# Editing a nanobody against a Pseudomonas DUF2188 protein

The target is a DUF2188 domain-containing protein from Pseudomonas: MNVYSILKTSSGWGLYRSGSQRAKLEAQAKEDIVRMSAEILIKETASVRIFSADGSFQELRFKEGKLCS

The starting binder is a 122-residue nanobody, numbered sequentially along its chain: QVQLVESGGGSVQPGESLRLSCQASGRTSDLDSIAWYRQAPGKQRELVARITRTNIKQYGDSAWGRFTISRDNTRNTVYLQMTSLNVEDTAVYYCNGRIIYRTRPIRTIDYWGRGTQVTVSS

The two are predicted to dock like this:
Amino acid sequence: MNVYSILKTSSGWGLYRSGSQRAKLEAQAKEDIVRMSAEILIKETASVRIFSADGSFQELRFKEGKLCS
Amino acid sequence: QVQLVESGGGSVQPGESLRLSCQASGRTSDLDSIAWYRQAPGKQRELVARITRTNIKQYGDSAWGRFTISRDNTRNTVYLQMTSLNVEDTAVYYCNGRIIYRTRPIRTIDYWGRGTQVTVSS
């Protein structure tokens, strides 16, 4: 299972894979990162940790990837 | 409809940088995103980076931390700044323009440039 975090950055917000400082998504608005994460992770079994602007943990979302038949 | 022309490719040594440009023309206001893909010999074409109409940036696994996508709307040009290049970055880099139709099912139309060669060798 892949673990991701949605974090505030100096220029906006980003989606990061756990253990990496490399952003997979970047946007100014948190809402755009949340929405796009659901789209790009649609085939992955993943958890996404969402943090507030002050760095505190806010929410965990679990996402299960599905195979099309 | 939409024409995409890549430029900026060339030969460089490992550790060097290149900036690729993709100039879009035609009905560019219809594009929902512009992206860079690459294809090395014997490999499948892969997403390098995408920038949407609303400036959301997406990076593929090969580009994390080394490549930056940006857009200059006054020139209808999207750039890929590549740094810390290594031999594994050798590929043809293609510009893609995508239009998304929110129909049922969702339909996309993709426009492709001819590609620009990037070669990293010592």

The target site combines a strand (K24 to A27), the loop before it (R22, A23) and a helical surface (D32, M36, E39, I40). The binder's CDR2 runs alongside the strand, with K57 and Y59 hydrogen-bonded backbone to backbone with target E26 and K24. In the binder's framework, D61 forms a salt bridge with target K24, and W64 rests on target R22.

Binding was never measured; every structure and outcome here is a computed prediction. Each candidate is made from the incumbent, the best design so far, and compared with it.

## N55K/Q58E/Y59Q

Is N55K/Q58E/Y59Q worth pursuing for binding? No, it is predicted to bind worse. In the incumbent's CDR2, N55 grazes target E26, Q58 rests on target L25, and Y59 lies against target E26. Losing the aromatic ring at 59 may matter, but the candidate has no reliable placement to inspect.

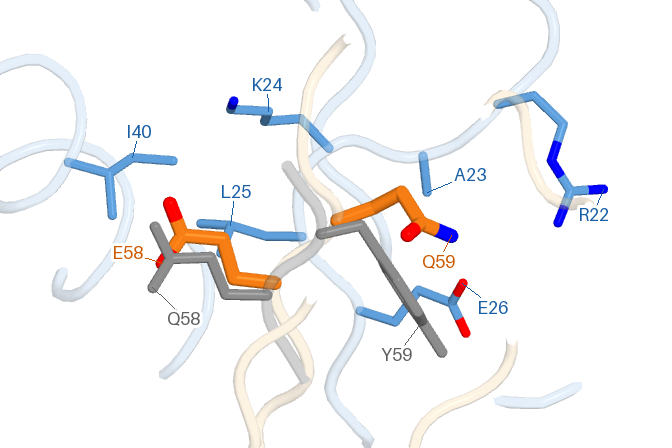
Y59Q and Q58E near target K24, L25 and E26, with old side chains gray, new ones orange and target residues blue. Each close-up shows one of several predicted models, with close polar atoms joined by dashes; the text goes by what most predictions agree on, which may be fewer bonds.

## N55T/I56V/Y59K

Does N55T/I56V/Y59K give the target a stronger partner? No, a much weaker one is predicted, with no settled pose. Valine shortens the binder side chain that touches target A27, D32 and M36. Lysine could in principle pair with target E26, but it gives up the flat ring at 59.

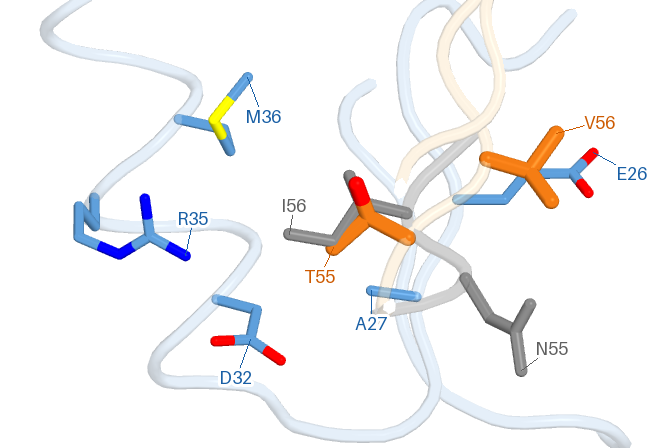
I56V and N55T, overlaid on the earlier pose, near target E26, A27, D32 and M36.

## I56S/Q58E/Y59W

Should I56S/Q58E/Y59W bind worse than the incumbent? No, it is predicted to bind better. Binder S56 keeps target A27 and M36 but no longer touches D32, while E58 still rests on target L25. W59 preserves the backbone pairing with target K24 and adds hydrogen bonds to K24 and E26, the latter plausibly through its ring NH.

Binder R102 now sits near the like-charged target R35. No edit can be credited alone, and all three enter the new incumbent.

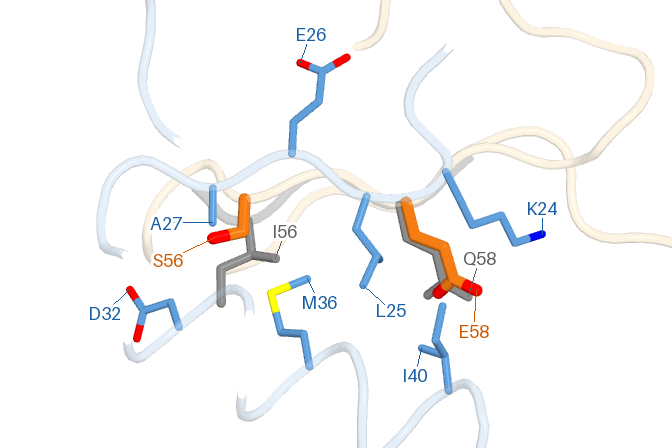
I56S and Q58E near target L25, A27, D32 and M36.

## T52V/T54L/S56D

Is T52V/T54L/S56D worth pursuing? No, predicted binding is far worse, and its position on the target is uncertain. Binder T52 and T54 only brush target M36 and D32, and both lose their hydroxyls. Aspartate at 56 would bring a negative charge against nonpolar target A27 and M36, near acidic D32, a plausible mismatch.

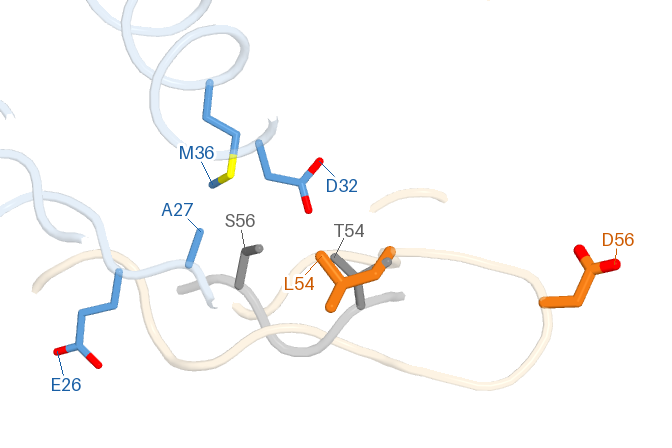
T54L and S56D, overlaid on the earlier pose, near target A27, D32 and M36.

## S56A/R102W

Does S56A/R102W make a stronger partner? Yes, the prediction is stronger, and both edits are carried forward. Binder A56 keeps target A27 and M36, whose nonpolar side chains should suit a methyl group. In CDR3, R102 had a salt bridge with target E39 but lay near positive target R35. W102 gives up that bridge and lies against R35, probably relieving repulsion.

Binder T52 also closes on target M36, T54 hydrogen-bonds to target D32, and W59 leans on target E26. Binder D61 loses its salt bridge with target K24.

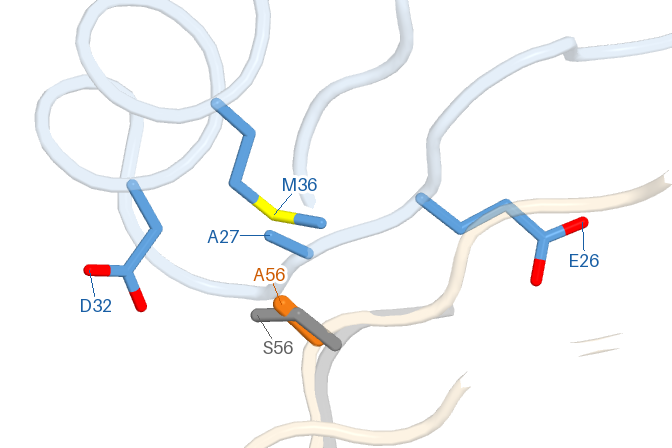
S56A near target A27, D32 and M36.

## T54M/A56S/I100N

Should T54M/A56S/I100N bind worse? Yes, far worse in the prediction, which finds no dependable pose. Methionine removes the hydroxyl at 54, where the binder hydrogen-bonds to target D32, and asparagine replaces the CDR3 isoleucine resting on target E39. Serine at 56 worked in an earlier incumbent, so the other two edits are likelier causes.

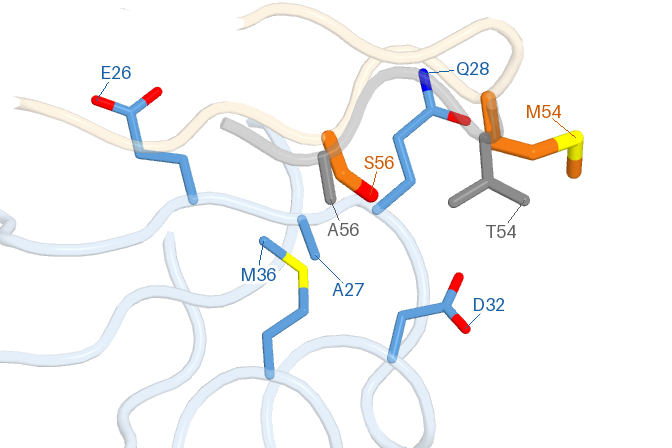
A56S and T54M near target A27, D32 and M36.

## E58L/W59Y

Is E58L/W59Y worth pursuing? No, it is expected to bind far worse and cannot be placed reliably. Leucine looks like a natural neighbor for target L25, but it removes the binder's negative charge beside target K24. Tyrosine restores the starting residue at 59, giving up the ring NH near target E26. Either change could be responsible.

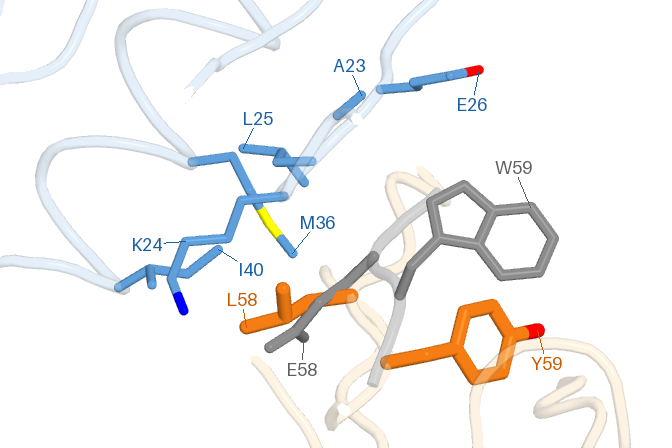
E58L and W59Y near target K24, L25 and E26.

## A56I/W59Y

Does A56I/W59Y make a stronger partner? No, the modelled partner is much weaker, with no clear pose. Both edits restore starting residues, putting a branched side chain against target A27 and M36 and a phenol by target E26. The starting binder accommodated both, so their effect seems to depend on the surrounding sequence.

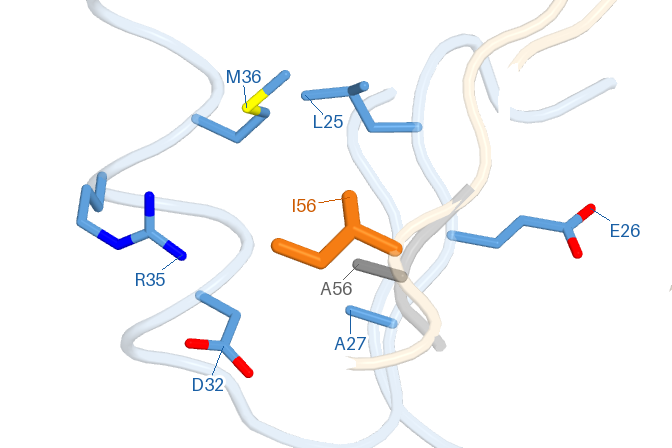
A56I near target A27, D32 and M36.

## N55D/A56Q/P105R

Should N55D/A56Q/P105R bind worse? Yes, much worse by prediction, and its placement is unresolved. Binder D55 would bring a like charge toward target E26, while Q56 puts a long polar side chain where alanine meets target A27 and M36. P105 has no lasting target contact, though replacing it could loosen CDR3.

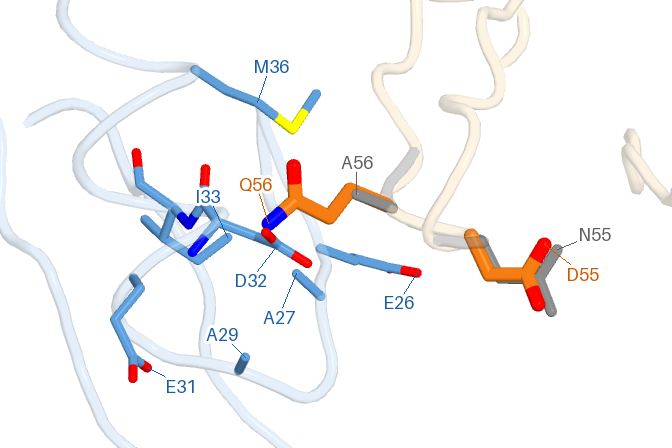
A56Q and N55D, overlaid on the earlier pose, near target E26, A27, D32 and M36.

## A56L/E58Y/I106V

Is A56L/E58Y/I106V worth pursuing? No, computed binding is far worse, and no convincing pose emerges. Leucine and tyrosine add bulk where CDR2 meets target A27, M36 and L25, which may crowd the paired strands. Valine trims the CDR3 side chain that touches target I42.

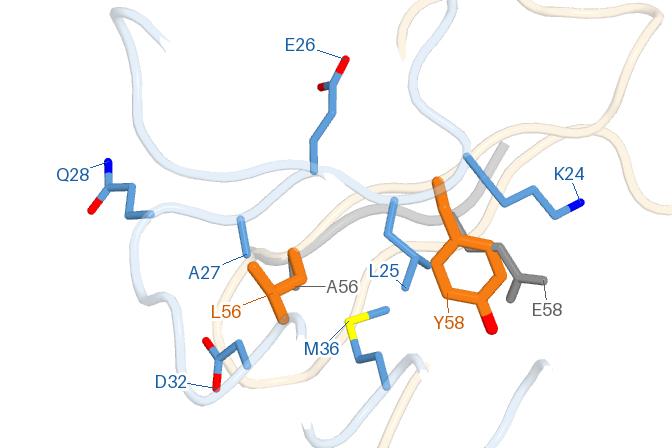
E58Y and A56L, overlaid on the earlier pose, near target L25, A27 and M36.

## R53S/A56I/W59Y

Does R53S/A56I/W59Y make a stronger partner? No, a far weaker one is expected, with an uncertain pose. Binder R53 makes no consistent target contact. A56I/W59Y already fared this way without R53S, so removing the arginine brings no evident rescue.

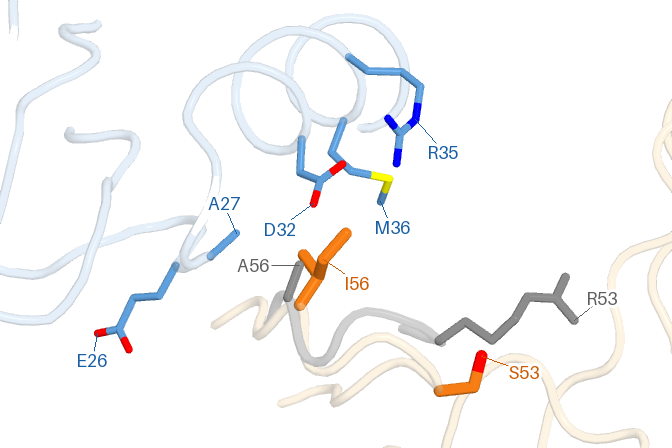
A56I and R53S near target A27, D32 and M36.

## E58K/I100L/P105F

Should E58K/I100L/P105F bind worse? Yes, the prediction is far worse, with no trustworthy placement. Binder E58 rests on target L25, and reversing its charge could repel neighboring target K24. In CDR3, leucine reshapes the side chain against target E39, and phenylalanine replaces a proline that makes no regular contact.

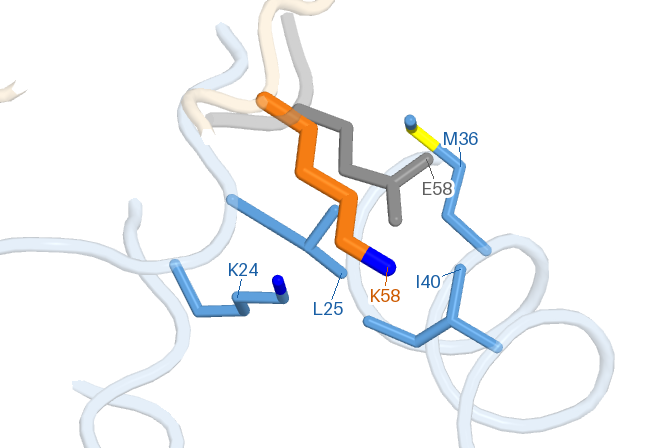
E58K, overlaid on the earlier pose, near target K24, L25 and I40.

## K57Q/W59Y

Is K57Q/W59Y worth pursuing? No, it is predicted to bind far worse and finds no firm position. Binder K57 bonds to target E26 through its backbone, which glutamine could also do, though without the positive charge. Every candidate returning 59 to tyrosine has fallen sharply, which casts suspicion on W59Y without isolating it.

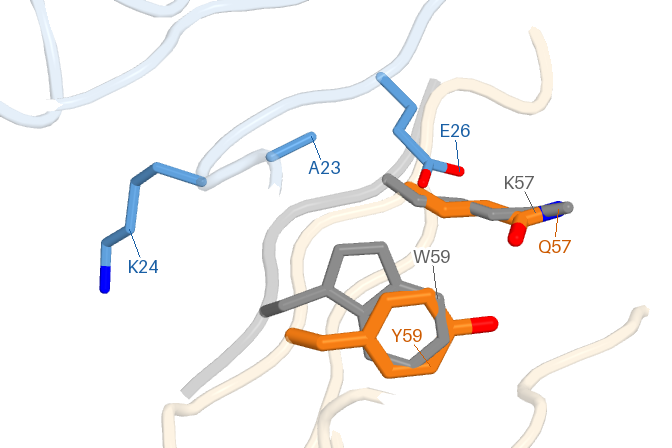
W59Y and K57Q, overlaid on the earlier pose, near target A23, K24 and E26.

## T52G/K57R/W59H

Does T52G/K57R/W59H make a stronger partner? Yes, a stronger one is predicted, and all three edits join the incumbent. Binder R57 keeps the backbone bond to target E26. H59 retains the backbone bonds with target K24 and both rests on and hydrogen-bonds to E26. Like tryptophan, histidine offers a ring NH, here on a smaller frame.

Binder G52 nearly withdraws from target M36, perhaps making room for binder R50, which now touches it. Binder T54 sits against target D32. There are apparent costs: binder R98 loses its salt bridge with target E39, W102 leaves target R35, and the binder's own D32 approaches the like-charged E39.

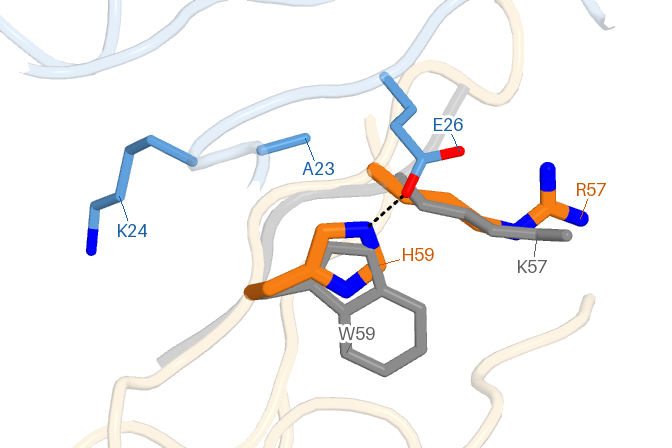
W59H and K57R near target A23, K24 and E26.

## I51N/R104S

Should I51N/R104S bind worse? Yes, it is predicted to bind worse. Binder I51 only skims target M36, and N51 loses even that, while position 104 has no steady contact either way.

Binder R98 and W102 regain target E39 and R35, I106 reaches target A38, and binder D32 moves away from E39. However, binder R50 and T54 lose their packing against target M36 and D32. The CDR2 contacts may matter more, or isoleucine may support the loop from within.

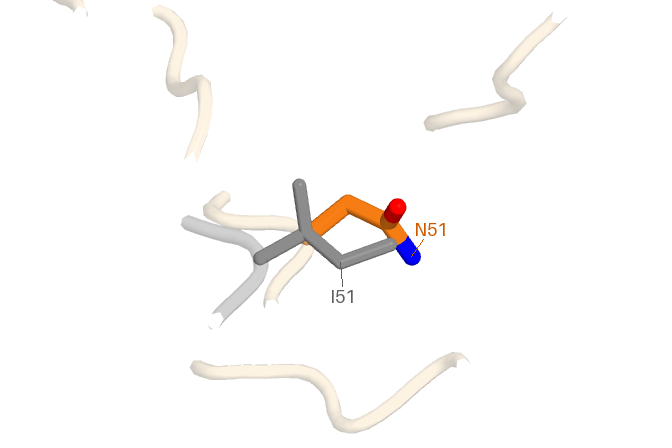
I51N, with no target residue close enough to draw.

## R57S/E58Y/R104E

Is R57S/E58Y/R104E worth pursuing? No, predicted binding is far worse. Binder S57 keeps the backbone bond to target E26, and position 104 stays out of contact. In this incumbent, E58 touches target I40 and forms a salt bridge with target K24. Y58 touches both, plus L25, but cannot form the bridge.

Binder H59 also loses its backbone bonds with target K24 and bonds to target R22 instead. This disturbed strand pairing probably outweighs the new bonds from binder S33 and R50 to target E39.

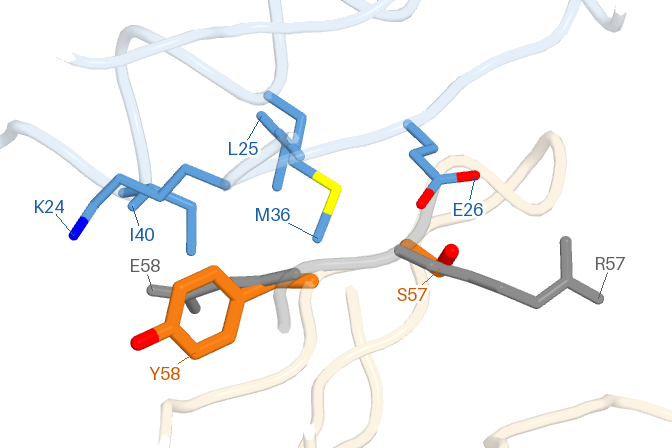
E58Y and R57S near target K24, L25, E26 and I40.

## N55K/R104K

Does N55K/R104K make a stronger partner? No, a weaker one is predicted. Binder K55 loses asparagine's faint contact with target E26 instead of forming a salt bridge, and K104 stays clear of the target as arginine did. The contacts do little to explain this loss.

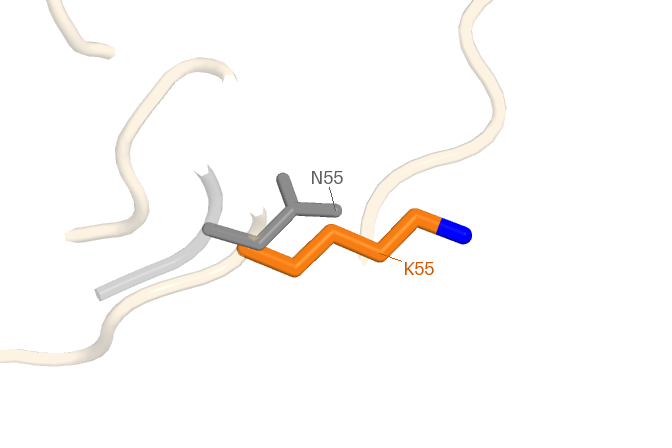
N55K, with no target residue near enough to show.

## I51Y/T54L/N55M

Should I51Y/T54L/N55M bind worse? Yes, it is expected to bind far worse, with no reliable pose. All three edits enlarge CDR2 side chains, at positions facing target M36, D32 and E26. Leucine and methionine also replace polar residues near those two acids, so both crowding and lost polarity are plausible causes.

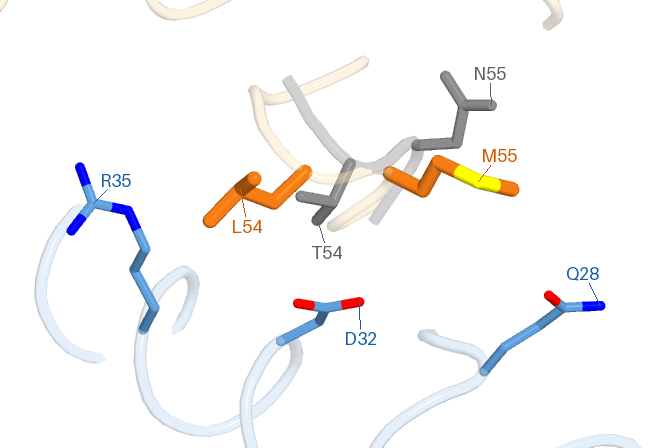
T54L and N55M, overlaid on the earlier pose, near target Q28, D32 and R35.

## The resulting design

The best design carries T52G/I56A/K57R/Q58E/Y59H/R102W. It is predicted to bind far better than the starting nanobody, with a confidently modelled interface.

Its sequence is: QVQLVESGGGSVQPGESLRLSCQASGRTSDLDSIAWYRQAPGKQRELVARIGRTNAREHGDSAWGRFTISRDNTRNTVYLQMTSLNVEDTAVYYCNGRIIYWTRPIRTIDYWGRGTQVTVSS

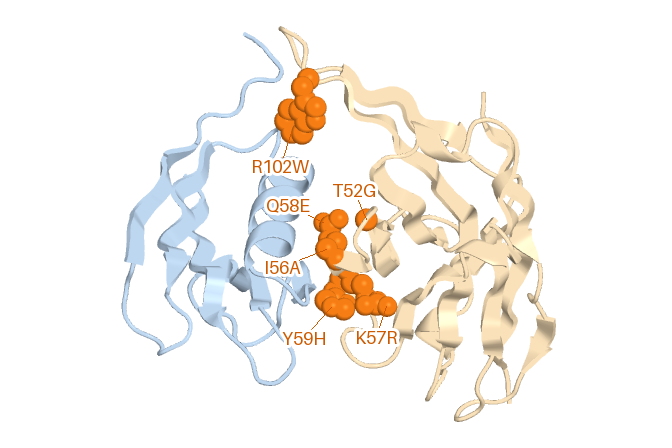
The whole final complex, with the target pale blue, the binder pale orange and side chains that differ from the start as orange spheres.

## What this target wants from a binder

The predictions favor a CDR2 that pairs with the target strand, backbone to backbone, from binder 57 to target E26 and from binder 59 to target K24. They prefer histidine or tryptophan at 59, whose rings can hydrogen-bond to E26, and glutamate at 58, which can form a salt bridge with K24. Arginine or lysine serves at 57.

Against the helix, they favor small binder residues: alanine at 56 and glycine at 52, with R50 on target M36 and T54 on target D32. In CDR3, tryptophan at 102 covers target A38, E39 and I42, flanked by I100 on E39 and I106 on I42. The framework adds D61, paired with target R17, and W64, against target R22 and hydrogen-bonded to the A23 backbone.

The predictions discourage large hydrophobic residues at 54, added bulk or charge at 56, replacing E58, and returning to tyrosine at 59. Candidates that changed I51 or N55 also fell, although those residues hardly touch the target. Because every candidate combines edits, these preferences are inferences about combinations, and no single substitution is proven.